# Nanobody replacements against a STAS domain-containing protein

The target, a STAS domain-containing protein: MTKVHSEHVDIVVSGTIKTIANAQTIKEAIRKTHEQHPDTIINLIIKDSFIITSSVIGYVIKSIEMDKIALHVNVGSEELYEMLEDMNLIDVMNVRKAYRCAKA

The starting nanobody, numbered sequentially along its chain: QVQLQESGGGLVQAGGSLRLSCAASGRTSSIYATGWYRQAPGKEREFVATINFFDKTNYADSVKGRFTISRDNAKNTVYLQMNSLKPEDTAVYYCAATLFIRLNFDTGRLEFDYWGQGTQVTVSS

All structures and binding changes described here are computed predictions, not measurements.

## Mutant 1: p.Ser30Ile

Predicted binding change for p.Ser30Ile: essentially none. In the binder's CDR1 loop, Ser30 hydrogen-bonds to target Gln36, whereas isoleucine only grazes it. That bond appears dispensable. The starting design remains the current lead.

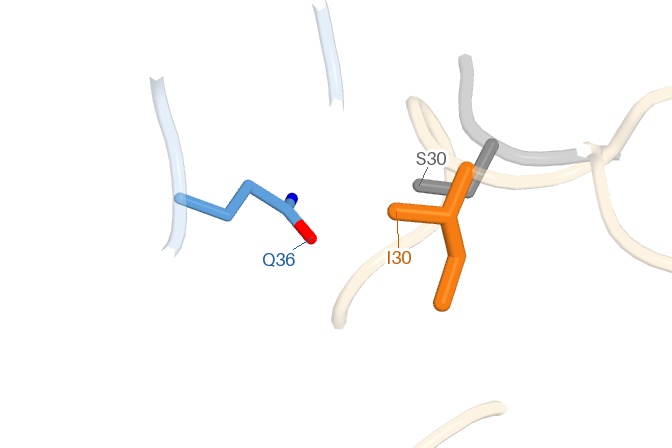
p.Ser30Ile beside target Gln36, with the old side chain gray, the new one orange and target residues blue. Dashes in these pictures mark polar contacts in a single prediction; the text goes by what most predictions agree on, which may be fewer bonds.

## Mutant 2: p.Arg102Pro

p.Arg102Pro is predicted to weaken binding and is dropped. Arg102, in the binder's CDR3, only brushes target Val12, yet the mutant cannot be placed reliably on the target. So faint a contact does not explain the loss.

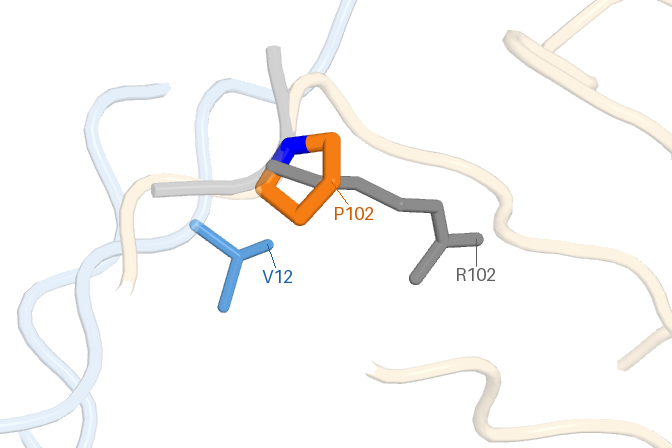
p.Arg102Pro beside target Val12.

## Mutant 3: p.Arg27Ser and p.Asp106Glu

Note on p.Arg27Ser with p.Asp106Glu: predicted binding stays put. CDR1 position 27 makes no lasting contact in either form. In CDR3, Asp106 skims target Ser14 and Gly15, while the longer glutamate rests against Gly15 without evident benefit. The current lead stands.

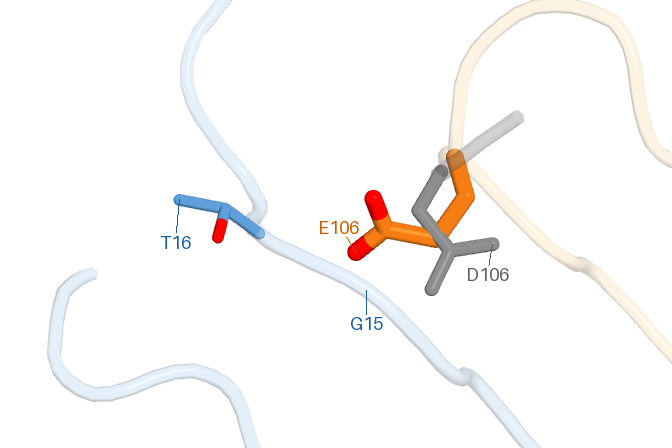
p.Asp106Glu with target Gly15 and Thr16.

## Mutant 4: p.Leu103Ser

Expected binding change for p.Leu103Ser: a decrease. Leu103 in CDR3 forms backbone hydrogen bonds with target strand residues Val12 and Ser14, and nestles against the target's Val13, Thr25 and Ile26. With serine, the binding mode becomes uncertain, probably because a small polar side chain cannot fill this largely nonpolar space between strand and helix. Leucine stays.

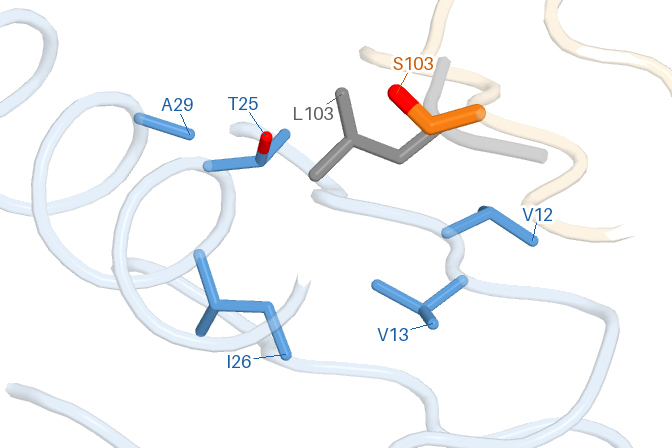
p.Leu103Ser with target Val12, Val13, Thr25, Ile26 and Ala29.

## Mutant 5: p.Phe100Leu and p.Phe105Ile

Together, p.Phe100Leu and p.Phe105Ile weaken modelled binding. In CDR3, Phe100 lies along the target helix at Thr25, Glu28, Ala29 and Lys32. Binder Phe105 contacts target Val13, Ile17, Asn22, Thr25 and Ile26, and its backbone bonds to that of Ser14. No dependable pose emerges for the mutant. Smaller side chains may cover these surfaces less well, but their effects cannot be separated. Neither is kept.

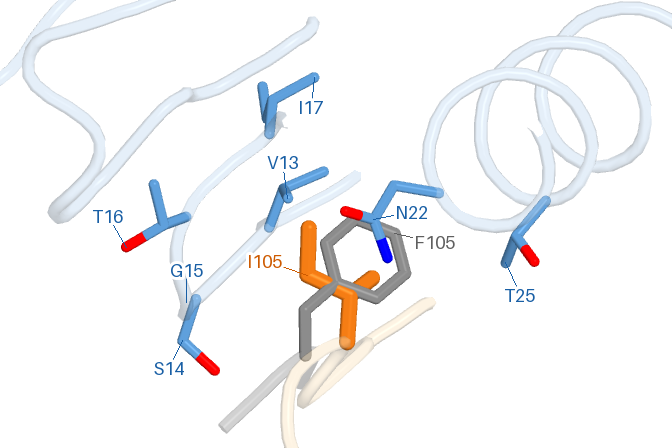
p.Phe105Ile with target Val13 through Ile17, Asn22 and Thr25.

## Mutant 6: p.Ser30Gln and p.Phe105Leu

With p.Ser30Gln and p.Phe105Leu, predicted binding goes down. The pose is too uncertain to assign new contacts. Because the binder can spare Ser30's bond to target Gln36, loss of its Phe105 ring is the likelier cause, though unproven. Both replacements are discarded.

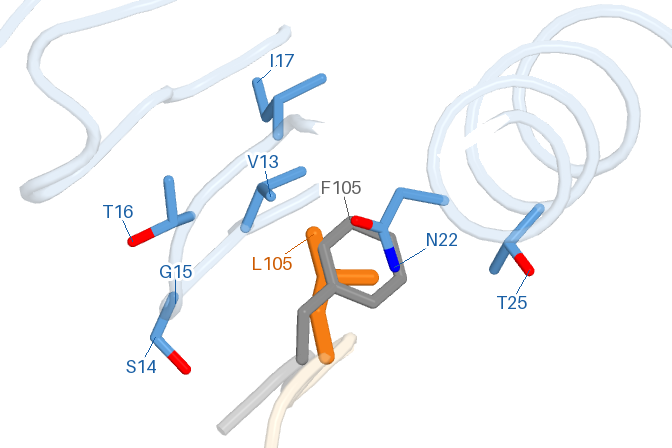
p.Phe105Leu with target Val13 through Ile17, Asn22 and Thr25.

## Mutant 7: p.Arg102Leu

Computed binding change for p.Arg102Leu: a decrease. Leucine removes a positive charge from CDR3, and the binder's placement becomes doubtful. Arginine's light touch on target Val12 again offers no explanation. The current lead is unchanged.

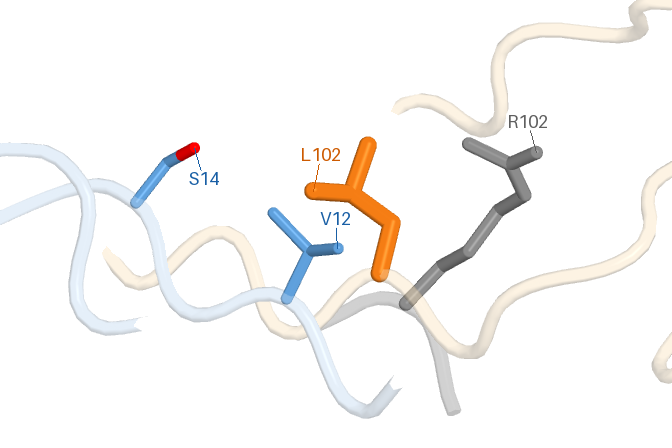
p.Arg102Leu with target Val12 and Ser14.

## Mutant 8: p.Asn104Asp and p.Phe105Leu

The pair p.Asn104Asp and p.Phe105Leu is expected to weaken binding and is set aside. Binder Asn104 rests on target Ser14, and aspartate introduces a negative charge there just as the neighboring ring is removed. With no trustworthy pose, either replacement could be responsible.

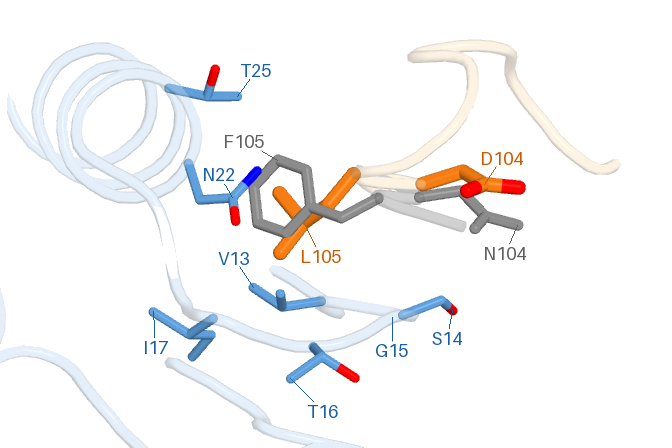
p.Asn104Asp and p.Phe105Leu with target Val13 through Ile17, Asn22 and Thr25.

## Mutant 9: p.Ser30Leu and p.Asn104Arg

Note on p.Ser30Leu with p.Asn104Arg: predicted binding goes up. Binder Leu30 trades serine's hydrogen bond for packing against target Lys32 and Gln36, whose methylene groups can accommodate a nonpolar neighbor. Binder Arg104 touches target Ser14 less than asparagine does. The added packing may help, but neither replacement is tested alone. This mutant becomes the current lead.

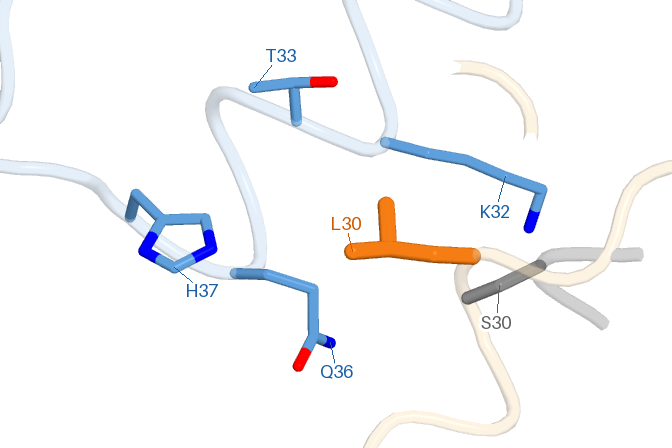
p.Ser30Leu with target Lys32, Thr33, Gln36 and His37.

## Mutant 10: p.Phe100Leu and p.Phe105Leu

Predicted binding change for p.Phe100Leu with p.Phe105Leu: a large decrease. Both CDR3 rings facing the target helix are gone, and no convincing complex forms. Leucine is still hydrophobic, so size or shape presumably matters at one or both sites. The current lead holds.

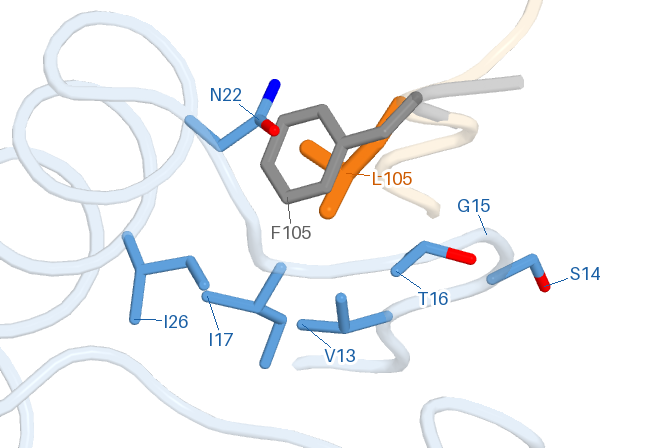
p.Phe105Leu with target Val13 through Ile17, Asn22 and Ile26.

## Mutant 11: p.Ile31Lys and p.Phe100Arg

Combining p.Ile31Lys and p.Phe100Arg improves predicted binding. Where binder Phe100 lies on the helix, Arg100 lies against target strand residues Asp10 and Val12, forming a salt bridge with Asp10. Binder Lys31 just reaches target His37, while isoleucine has no steady partner.

The whole pose shifts. In CDR2, Phe53 gains a backbone hydrogen bond to target Lys32, and Phe54 settles onto target Glu28 and Ala29. In CDR1, Ser29 loses a hydrogen bond to target Gln36 and Leu30 loses its packing. CDR2 seems to take over helix surface vacated by Phe100. Both replacements enter the current lead.

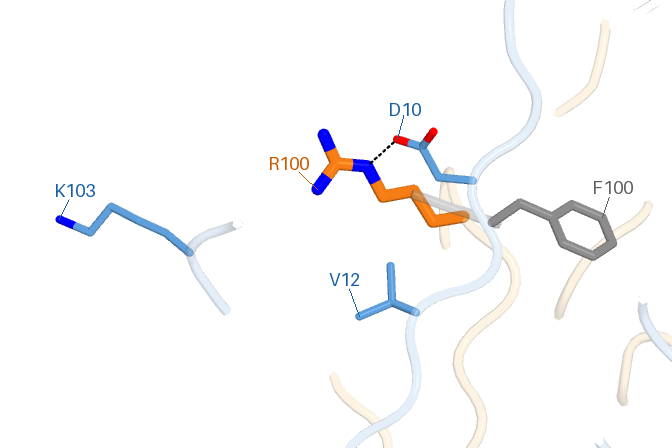
p.Phe100Arg with target Asp10, Val12 and Lys103, the old binder overlaid on the new pose.

## Mutant 12: p.Arg102Pro

With p.Arg102Pro, modelled binding goes up sharply. Proline, like arginine, only brushes target Val12, but binder Ile101 gains contact with target Val9. Proline restricts the backbone, which may suit the shifted pose although it does not suit the starting design. A replacement's effect can thus reverse with its background. This mutant is now the current lead.

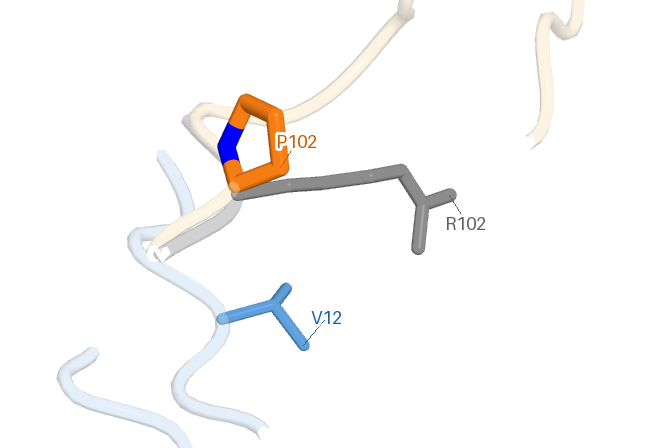
p.Arg102Pro beside target Val12.

## Mutant 13: p.Arg100Leu and p.Phe105Leu

Expected binding change for p.Arg100Leu with p.Phe105Leu: a decrease. Binder Leu100 still meets target Asp10 and Val12 but cannot form the salt bridge. Binder Leu105 keeps most of the ring's contacts but misses target Ile26. Binder Asp106 also draws away from target Ser14 and the like-charged Asp48. Lost charge pairing and shorter reach may both contribute, and neither replacement is kept.

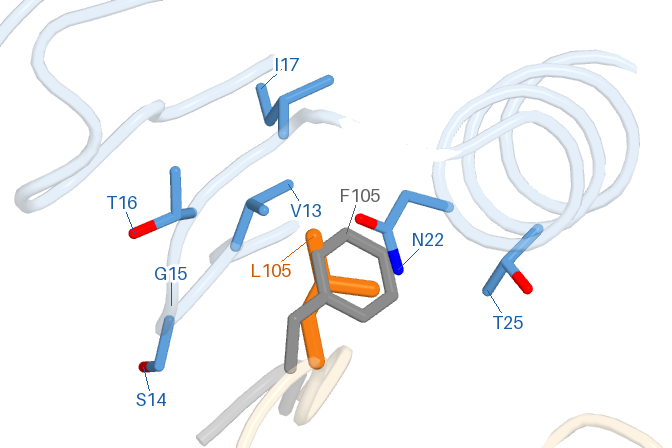
p.Phe105Leu with target Val13 through Ile17, Asn22 and Thr25.

## Mutant 14: p.Leu103Asn and p.Asp106Lys

p.Leu103Asn with p.Asp106Lys greatly weakens computed binding. Binder Asp106 sits near target Asp48, so lysine might relieve repulsion. However, binder Asn103 puts a polar amide where leucine meets target Ile11, Val13, Thr25, Ile26 and Ala29. That cost plausibly dominates, although the mutant has no reliable pose to inspect. It is dropped.

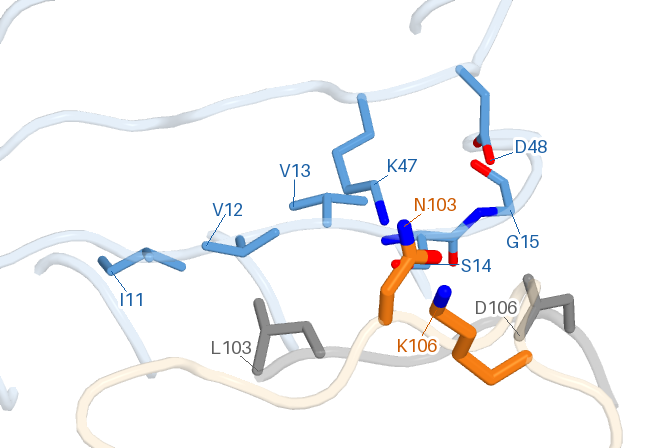
p.Leu103Asn and p.Asp106Lys overlaid on the earlier pose, with target Ile11 through Gly15, Lys47 and Asp48.

## Mutant 15: p.Arg100Phe and p.Arg104Asn

Note on p.Arg100Phe with p.Arg104Asn: predicted binding goes down. Both restore starting residues. Binder Phe100 stays on target Asp10 and Val12 without a salt bridge, while position 104 skims target Ser14 either way. Target His37 switches its hydrogen bond from binder Tyr32 to Lys31, and binder Ile101 leaves target Thr33. The missing salt bridge is a likely contributor. Both arginines stay.

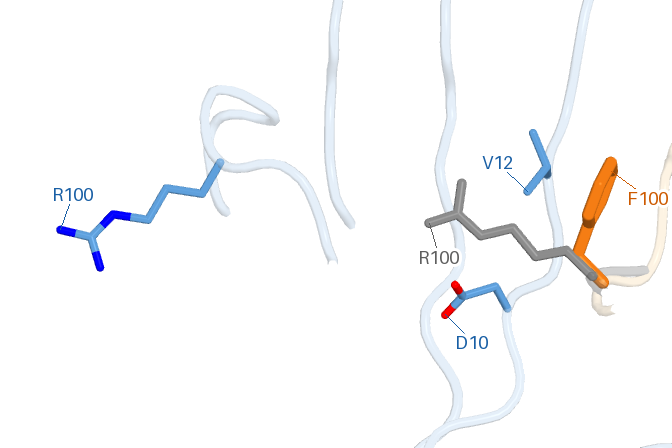
p.Arg100Phe with the target's Asp10, Val12 and its own Arg100.

## Mutant 16: p.Phe53Asn and p.Arg100Lys

Modelled binding change for p.Phe53Asn with p.Arg100Lys: a large decrease. Binder Phe53 covers target Ala29, Lys32 and Gln36, whereas asparagine merely grazes Gln36. Binder Lys100 retains the charge and contact with target Val12, but not the bridge to Asp10. Binder Phe54 slips from target Thr25 and Glu28 to Lys32, and binder Tyr32 loses its bond to target His37. Losses on helix and strand probably add up, and the current lead stands.

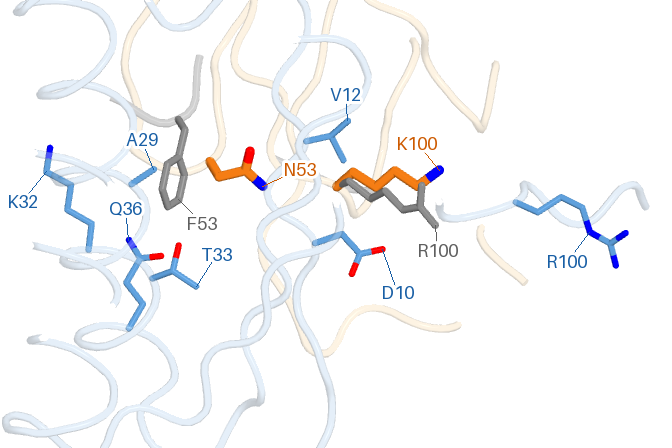
p.Phe53Asn and p.Arg100Lys with target Asp10, Val12, Ala29, Lys32, Thr33 and Gln36.

## Mutant 17: p.Ile101Glu and p.Leu103Trp

p.Ile101Glu with p.Leu103Trp is predicted to weaken binding severely. Binder Ile101 pairs its backbone with target Asp10 and Val12 and contacts target Val9, Ile11 and Thr33. Glutamate brings charge to this mostly nonpolar patch, while tryptophan may overfill the space occupied by binder Leu103. The mutant's placement is unresolved, so both reasons are tentative. It is not kept.

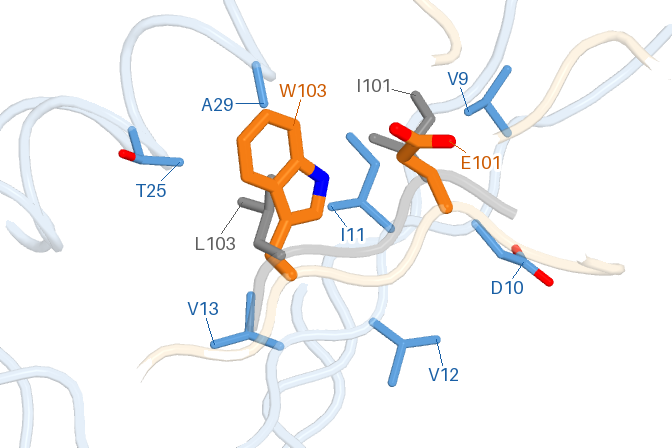
p.Ile101Glu and p.Leu103Trp with target Val9 through Val13, Thr25 and Ala29.

## Mutant 18: p.Asp55Trp

With p.Asp55Trp, expected binding goes down. Asp55 in CDR2 lightly touches target Lys32, while tryptophan finds no stable partner. Binder Phe53 loses its backbone bond to that lysine, and binder Ile101 loses target Thr33. New contacts from binder Lys31 to target His37 and binder Phe54 to target Lys32 evidently do not compensate. Aspartate, which may help position the loop through charge attraction, stays.

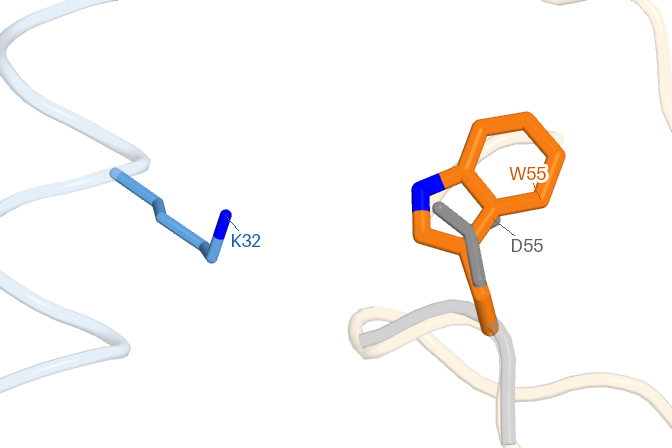
p.Asp55Trp beside target Lys32.

## Mutant 19: p.Phe53Ser and p.Phe54Trp

Predicted binding change for p.Phe53Ser with p.Phe54Trp: a large decrease. Binder Ser53 keeps none of phenylalanine's hold on the helix. Binder Trp54 meets target Ala29 and Lys32 instead of Thr25, Glu28 and Ala29. Binder Arg104 gains a hydrogen bond to target Ser14, but binder Tyr32 loses its bond to target His37. One larger ring apparently cannot replace two, and the mutant is dropped.

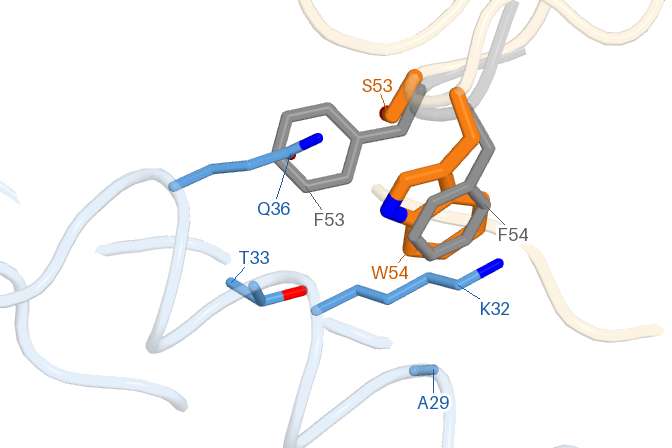
p.Phe53Ser and p.Phe54Trp with target Ala29, Lys32, Thr33 and Gln36, the old binder overlaid on the new pose.

## The final design

Mutant 12 is the best overall, carrying p.Ser30Leu, p.Ile31Lys, p.Phe100Arg, p.Arg102Pro and p.Asn104Arg. Its interface is confidently modelled, and its predicted binding is far better than the starting design's.

Final sequence: QVQLQESGGGLVQAGGSLRLSCAASGRTSLKYATGWYRQAPGKEREFVATINFFDKTNYADSVKGRFTISRDNAKNTVYLQMNSLKPEDTAVYYCAATLRIPLRFDTGRLEFDYWGQGTQVTVSS

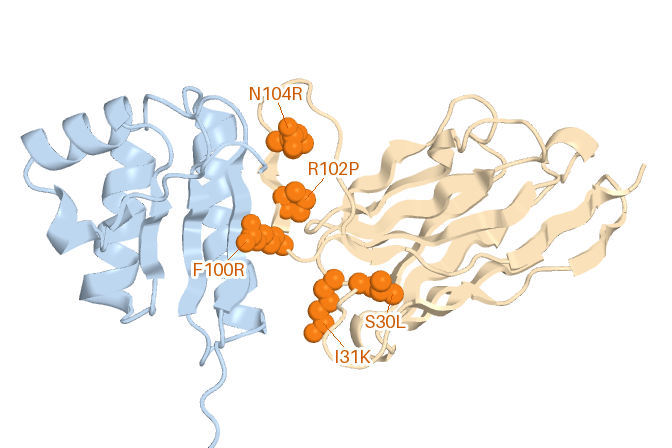
The final complex, with the target pale blue, the binder pale orange and side chains that differ from the start as orange spheres.

## What this target wants from a binder

The predictions favor a CDR3 that pairs its backbone with the target strand at Asp10, Val12 and Ser14, while binder Ile101, Leu103 and Phe105 supply hydrophobic side chains between strand and helix. In the final pose, they favor arginine at binder position 100, where leucine, phenylalanine and lysine all lack the bridge to target Asp10. Proline at binder position 102 helps in this setting but hurts in the starting design.

On the target helix, the favored arrangement has the binder's aromatic Phe53 and Phe54, with acidic Asp55 nearby and Tyr32 hydrogen-bonded to target His37.

The predictions disfavor serine at binder position 103 and tryptophan at 55. On the less certain evidence of paired replacements, they also argue against negative charge at 101, asparagine or tryptophan at 103, smaller aliphatic side chains at 105, and small polar ones at 53.